Interviewer: This site on V-type ATP synthase subunit E mixes greasy helical surface with charged side chains, so a partner must bury one without stranding the other.

The target is: MTKLLTEATSALNTSDVIVYTNSKDKDVVQSAVSNMSGAELSSDLIDCMGGVKVTSKDGSMSFDNTIDARIELLKPLIRKDIAAQFNLGN

The starting minibinder is: SRTKKFDEFIDEFIETMEDAIKQARDGGTDVEEVEKQIMKFAKKALDALFKKLGINKKKLKKRLLKAVQKKFKFIVELLEDIN

The two are predicted to dock like this:
């Protein structure tokens, strides 16, 4: 969990963040957040398969490190790779 | 029509991946077992697709499975970091 949070704070270039997660991961995320200066876990839950969404405290930036977001990112990449391999196999 | 059948394979693979991840999150299945289940389903679906298309290109199927596995490792890393 700590790695997902530090990826987000590095991407946002700030440690002053509000972290969102689902009900299942809440306790694990809280433990990781408690070790981070400037971070706090929101009581507002998000609907995801797992992971975290991180927002800067001024609300200007966010980083979505959820399973759901990563799957959406990979769909077009998988489609492109399959198409490329099929073309090479002709 | 080959493009259409490959789009069907992609959709089926993504749905299977999502279902396997949800089951692992609900049932506490470890990350190695999730990857194994996904790749087993990918191979089965691709075998069926090649049979349906009349394609007998064993090397092409192996390259496609390898490409799919590489993309799924990005999800495996996330699952390991959640747990």
């Amino acid at each position: 969990m700590t790695k997902l949070l530090t990826e987000a704070t590095s991407a946002l270039n700030t440690s002053d963040v509000i972290v969102y997660t689902n009900s299942k991961d809440k306790d694990v995320v809280q433990s990781a957040v408690s070790n981070m200066s400037g971070a706090e876990l929101s009581s507002d839950l998000i609907d995801c398969m797992g992971g975290v969404k991180v927002t800067s405290k001024d609300g200007s930036m966010s980083f979505d490190n959820t399973i759901d977001a990563r799957i959406e990112l990979l769909k077009p990449l998988i489609r492109k790779d399959i198409a490329a391999q099929f073309n090479l196999g002709n | 029509s080959r493009t259409k059948k490959f789009d069907e394979f992609i959709d089926e693979f993504i749905e299977t991946m999502e279902d396997a991840i949800k089951q692992a999150r609900d049932g506490g299945t470890d990350v190695e077992e999730v990857e194994k289940q996904i790749m087993k389903f990918a191979k089965k679906a691709l075998d069926a697709l090649f049979k349906k298309l009349g394609i007998n290109k064993k090397k092409l199927k192996k390259r496609l499975l390898k490409a799919v596995q590489k993309k799924f490792k990005f999800i495996v890393e996330l699952l390991e970091d959640i747990n």

Designer: All structures and binding effects here are model predictions, untested by any assay. Each candidate changes binder residues and is compared with the parent sequence, the best design so far.

Interviewer: Take Glu18→Asp + Asp81→Glu. Glu18 touches target Ile71, while binder Asp81 pairs with target Lys3. Gain, loss, or wash?

Designer: A predicted loss. Asp18 moves to target Met49, and Glu81 lacks the salt bridge. Either could be responsible.

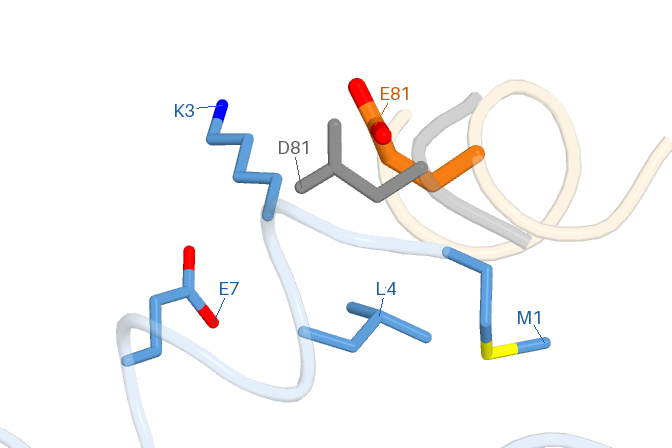
Asp81→Glu near target Met1, Lys3 and Leu4, with the old side chain gray, the new one orange and target residues blue. Throughout, dashed lines are the polar contacts of just the one model drawn; only those that persist from model to model count as bonds in the text.

Interviewer: Asp11 pairs with target Arg79, and Lys71 with target Asp81. Does binding get worse or better with Asp11→Tyr + Lys71→Leu?

Designer: Most likely neither. Both salt bridges go, but Leu71 packs against target Leu74, Leu77 and Ile78, perhaps compensating.

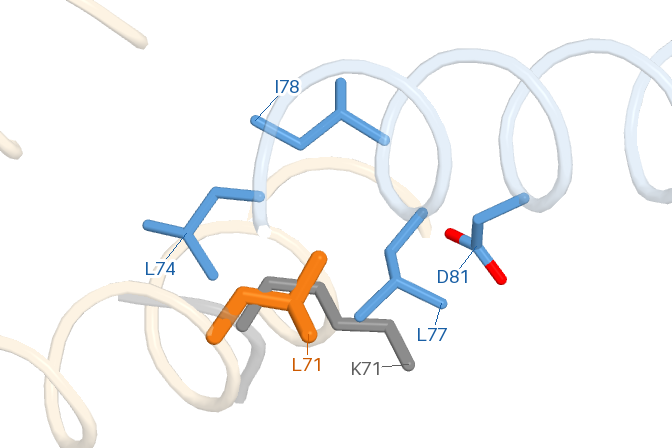
Lys71→Leu with target Leu74, Leu77, Ile78 and Asp81.

Interviewer: Ile10 and Leu64 both touch target Ile82. Is Ile10→Leu + Leu64→Phe predicted to bind more strongly?

Designer: No, it appears comparable. Leu10 shifts toward target Ile78 and Phe64 keeps target Ile82, plausibly an even hydrophobic trade.

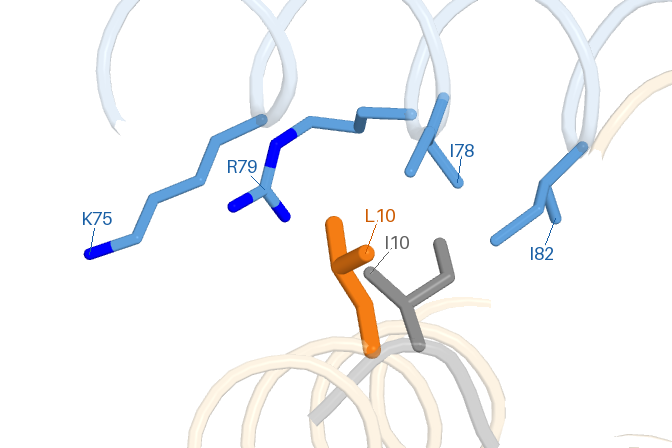
Ile10→Leu with target Ile78, Arg79 and Ile82.

Interviewer: Arg25 pairs with target Asp25 and hydrogen-bonds to target Lys24 and Met49. Ile75 touches target Arg70, Ile71 and Leu74. How does Arg25→Asn + Ile75→Val affect recognition?

Designer: Predicted recognition suffers. Neutral Asn25 keeps only the bond to the Met49 backbone, and the smaller Val75 loses target Ile71. Either might matter.

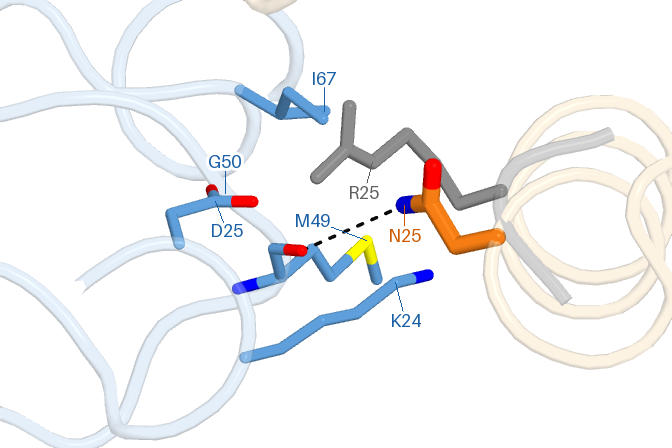
Arg25→Asn with target Lys24, Asp25 and Met49.

Interviewer: Asp7 and Arg25 bridge to target Arg79 and Asp25, respectively. With Asp7→Asn + Arg25→Gln, would binding suffer?

Designer: Yes, in the model. Asn7 only grazes Arg79, and Gln25 settles on target Ile67. Amides cannot form salt bridges, which probably explains it.

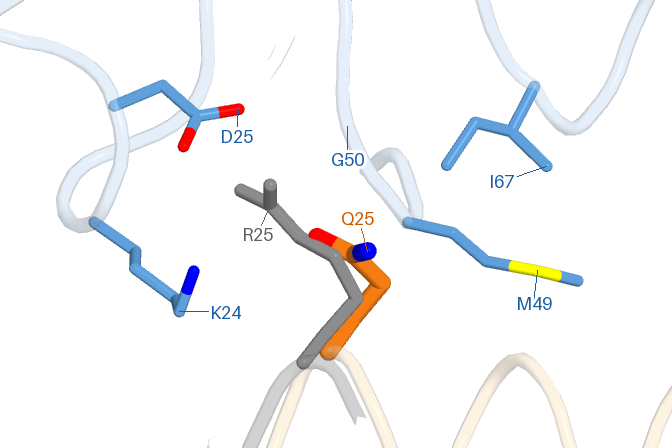
Arg25→Gln with target Asp25, Met49 and Ile67.

Interviewer: Val68 has no lasting target contact, and Lys71 meets target Leu77 and Asp81. Is binding worse or better with Val68→Ile + Lys71→Tyr?

Designer: Neither, as predicted. Ile68 reaches target Ile82, and Tyr71 hydrogen-bonds to the backbone of target Leu77. That may offset the salt bridges lost at binder positions 71 and 7.

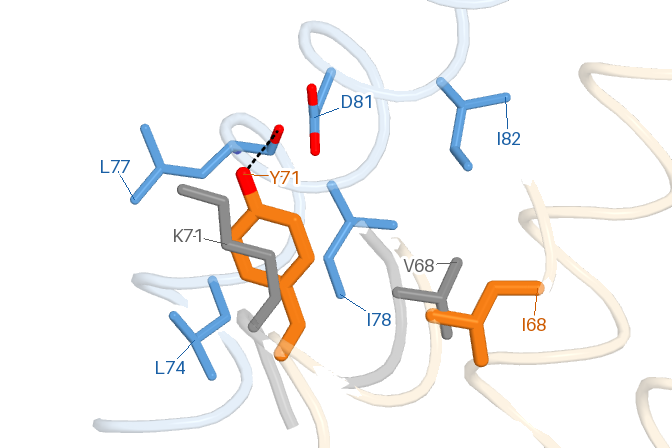
Val68→Ile + Lys71→Tyr with target Leu77, Ile78, Asp81 and Ile82.

Interviewer: Thr3 makes no consistent target contact. Quick check on Thr3→Arg: gain, loss, or wash?

Designer: A computed wash. Arg3 just brushes target Leu88, presumably too peripheral to count.

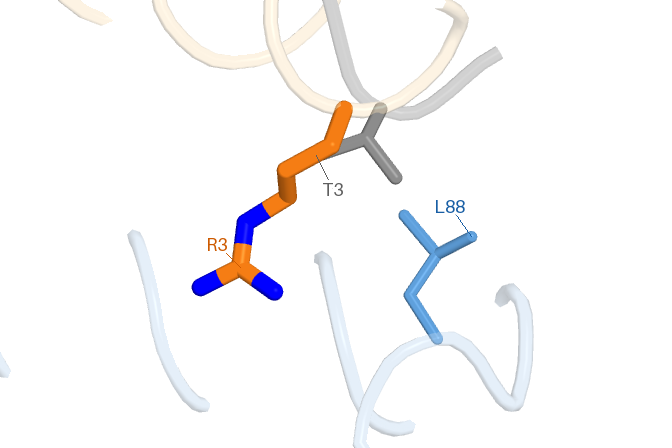
Thr3→Arg beside target Leu88.

Interviewer: Asp7 pairs with target Arg79, while Phe74 lies against target Arg70 with a backbone hydrogen bond. Does Asp7→Trp + Phe74→His make binding worse or better?

Designer: Worse, most likely. Trp7 packs against target Arg79 and Ala83 without pairing charges, and His74 scarcely reaches Arg70. The added bulk apparently cannot repay those losses.

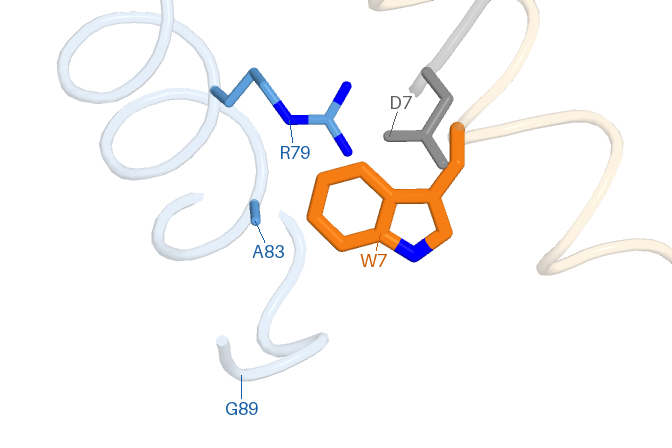
Asp7→Trp with target Arg79 and Ala83.

Interviewer: Ile21 rests on target Ile67, and Ile55 skims target Phe86. Is Ile21→Val + Ile55→Lys predicted to bind more strongly?

Designer: No, about the same. Val21 keeps Ile67 and adds target Met49, while Lys55 hydrogen-bonds to target Asn90. That bond, at the chain's end, may be worth little.

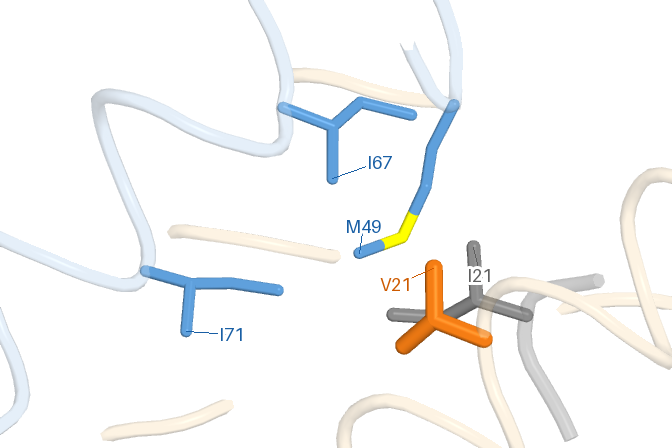
Ile21→Val with target Met49 and Ile67.

Interviewer: Binder Ile82 covers target Gly50, Gly51 and Ile67. What does Ile82→Val do to recognition?

Designer: It looks essentially the same in the model. Val82 retains only Gly50, suggesting that the other contacts contribute little.

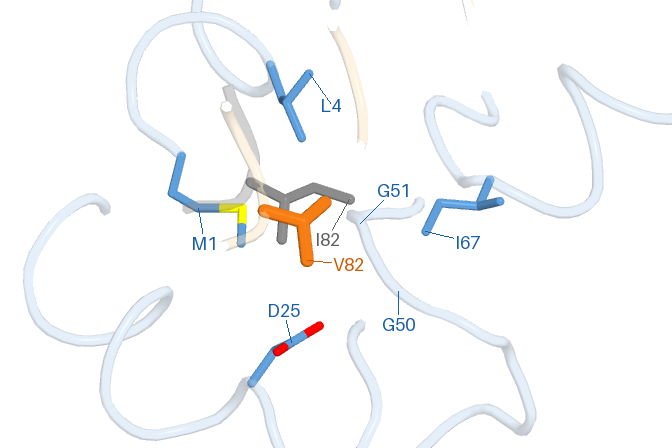
Ile82→Val with target Gly50, Gly51 and Ile67.

Interviewer: Binder Asp81 pairs with target Lys3 but sits near the like-charged target Glu7. With Asp81→Glu alone, would binding suffer?

Designer: No, it is expected to hold steady. Glu81 sheds both the attraction and the repulsion, which may cancel. So the first candidate's loss probably came from Glu18→Asp or the combination.

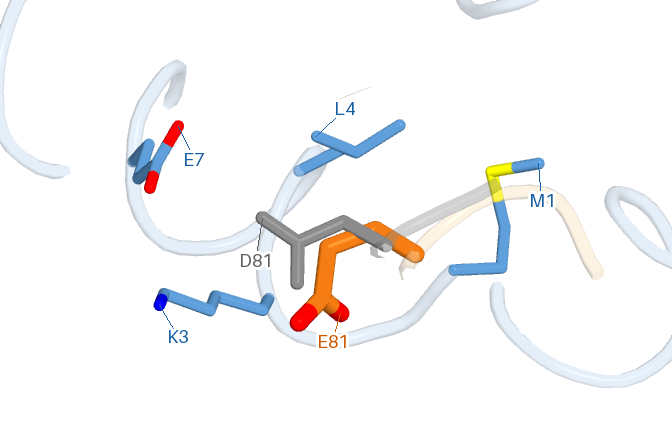
Asp81→Glu with target Met1, Lys3, Leu4 and Glu7.

Interviewer: Phe6 touches target Ile82 and Phe86, and Lys71 meets target Leu77 and Asp81. Is binding worse or better with Phe6→Val + Lys71→Arg?

Designer: Predicted better, so this becomes the parent sequence. Arg71 keeps the salt bridge and adds target Leu74. Val6 gives up Phe86, which binder Leu53 now touches. Arginine's reach or the repacking could help, but neither change is isolated.

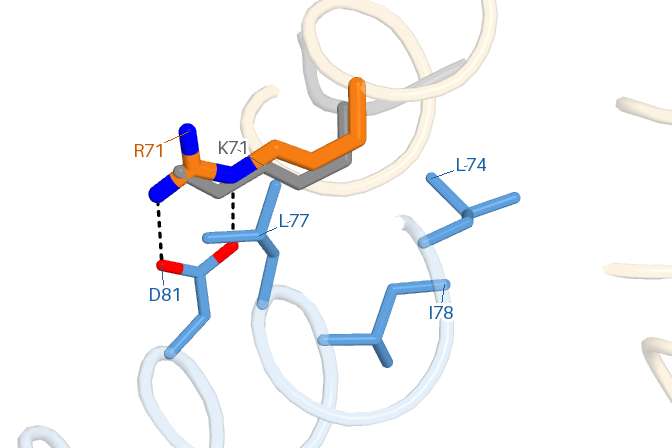
Lys71→Arg with target Leu74, Leu77 and Asp81.

Interviewer: Leu78 nestles among target Leu4, Thr66, Ile67 and Arg70. Leu78→Phe: gain, loss, or wash?

Designer: A modelled loss. The ring adds target Gly51 and Asn65, but binder Phe74 loses its backbone hydrogen bond to Arg70. The larger side chain may crowd this pocket.

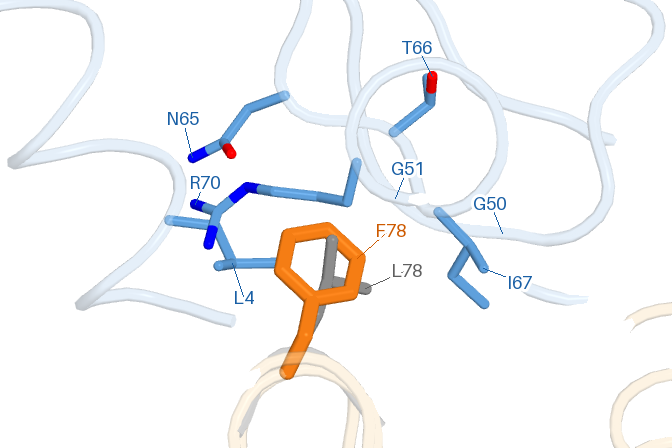
Leu78→Phe with target Leu4, Gly51, Asn65 and Arg70.

Interviewer: Arg25 holds target Lys24, Asp25 and Met49, and Phe74 holds target Arg70. Does binding get worse or better with Arg25→Val + Phe74→Pro?

Designer: Worse, most likely. Val25 trades the polar network for target Ile67, and Pro74 hardly meets Arg70. Proline may also distort the helix.

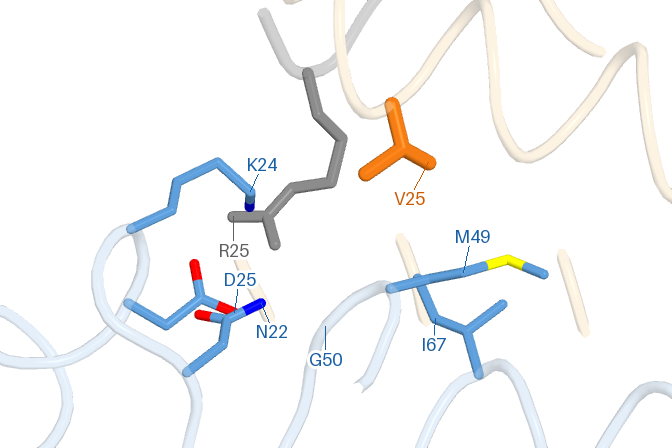
Arg25→Val with target Lys24, Asp25, Met49 and Ile67.

Interviewer: Ile14 touches target Ile71, Leu74 and Lys75. Is Ile14→Phe predicted to bind more strongly?

Designer: Yes, it appears to, and Phe14 joins the parent sequence. It keeps those neighbours and reaches target Ile78, while binder Phe74 and Ile75 gain target Leu74. Some nearby contacts fade, but the ring seems to fill this hydrophobic patch better.

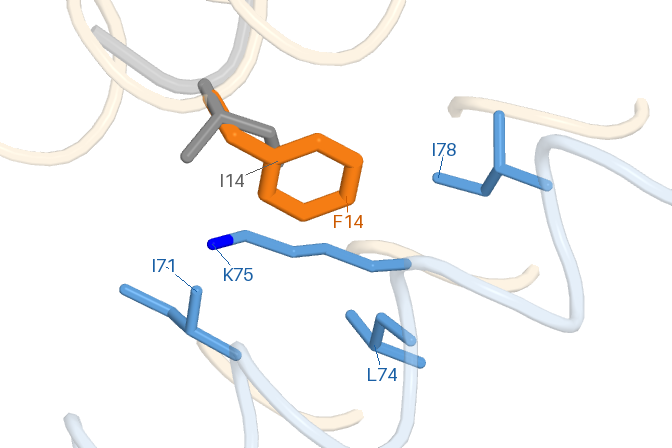
Ile14→Phe with target Ile71, Leu74, Lys75 and Ile78.

Interviewer: Arg25 still engages target Lys24, Asp25 and Met49. How does Arg25→Ala affect recognition?

Designer: It suffers in the prediction. Only the backbone bond to Lys24 survives. With no accompanying change, this points to the arginine side chain itself.

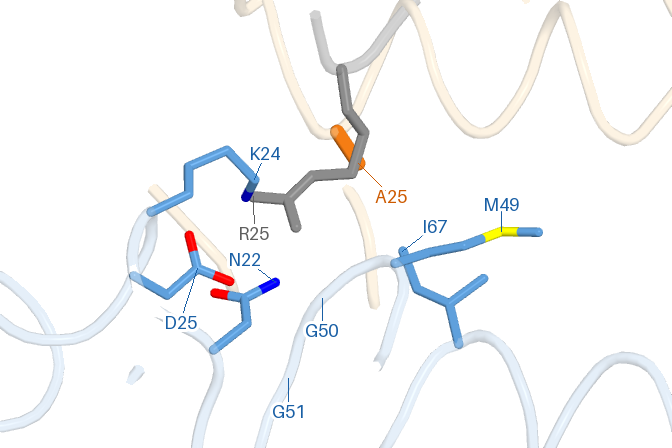
Arg25→Ala with target Lys24, Asp25 and Met49.

Interviewer: Starting from those same arginine contacts, would binding suffer with Arg25→Val alone?

Designer: Yes, it is predicted to. Val25 merely brushes target Lys24, Met49 and Ile67. Like every replacement tried here, it lacks the charge to pair with target Asp25, a likely common cause.

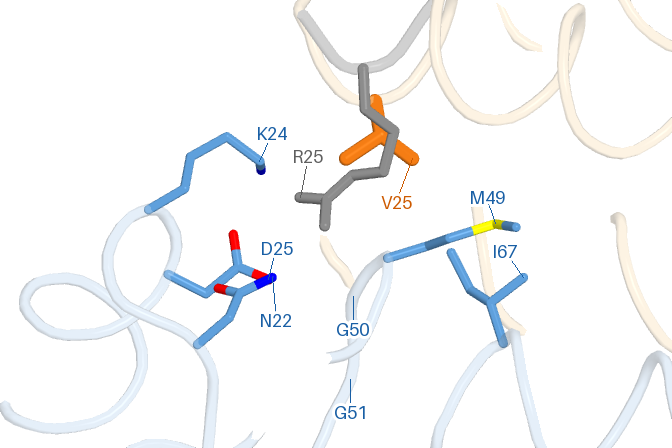
Arg25→Val with target Lys24, Asp25, Met49 and Ile67.

Interviewer: Lys44 has no stable target contact, and Leu60 touches target Gln85 and Phe86. Is binding worse or better with Lys44→Gly + Leu60→His?

Designer: Better, by prediction, and both enter the parent sequence. Gly44 stays off the interface and His60 keeps only Gln85. Binder Leu49 gains target Ile82 and binder Leu64 gains target Asp81, but the contacts don't clearly explain the improvement.

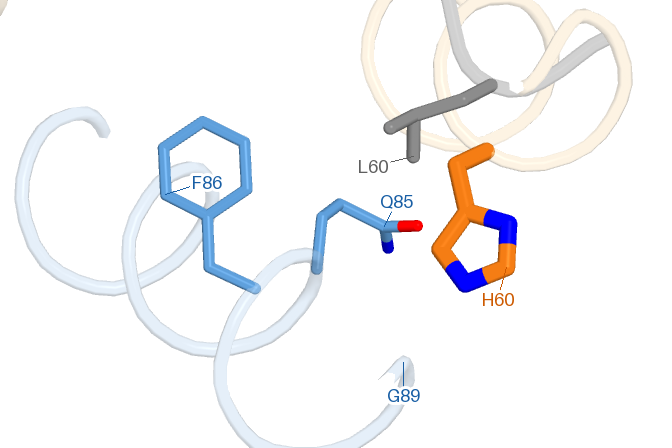
Leu60→His with target Gln85 and Phe86.

Interviewer: Phe9 touches target Ile82, and Ile75 meets target Arg70, Ile71 and Leu74. Phe9→Trp + Ile75→Val: gain, loss, or wash?

Designer: A predicted wash. Trp9 keeps Ile82, and Val75 again loses Ile71. That hints that Arg25→Asn drove the earlier loss involving Val75, although the backgrounds differ.

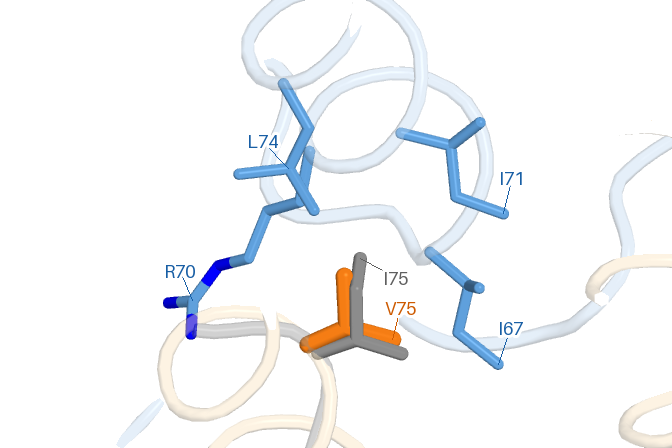
Ile75→Val with target Arg70, Ile71 and Leu74.

Interviewer: Which design comes out best?

Designer: The one carrying Phe6→Val + Ile14→Phe + Lys44→Gly + Leu60→His + Lys71→Arg. It is predicted to bind far better than the start, with a confidently modelled interface.

Its sequence is: SRTKKVDEFIDEFFETMEDAIKQARDGGTDVEEVEKQIMKFAKGALDALFKKLGINKKKHKKRLLKAVQKRFKFIVELLEDIN

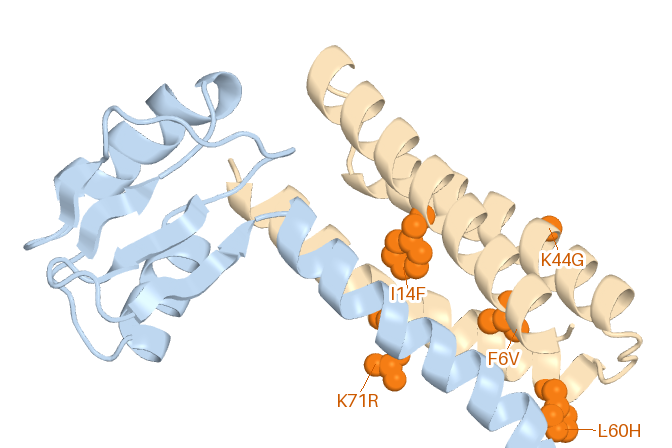
The final complex, with the target pale blue, the binder pale orange and side chains that differ from the start as orange spheres.

Interviewer: So what does this target want from a binder?

Designer: The predictions favor hydrophobic cover along the target's Ile67, Ile71, Leu74, Ile78, Ile82 and Phe86, with matched charges alongside. On the binder, that means an aromatic ring at 14, leucine at 78, and nonpolar side chains at 10, 21, 64 and 75, where size seems more forgiving.

They favor Arg25 facing target Asp25, the clearest preference of all. Arg71 suits target Asp81, though leucine and tyrosine appear tolerated there. Asp7, Glu18 and Phe74 seem worth keeping, on evidence from combined changes only.

Above all, the predictions argue against an uncharged residue at binder position 25 or phenylalanine at 78, where touching more of the target comes with weaker modelled binding.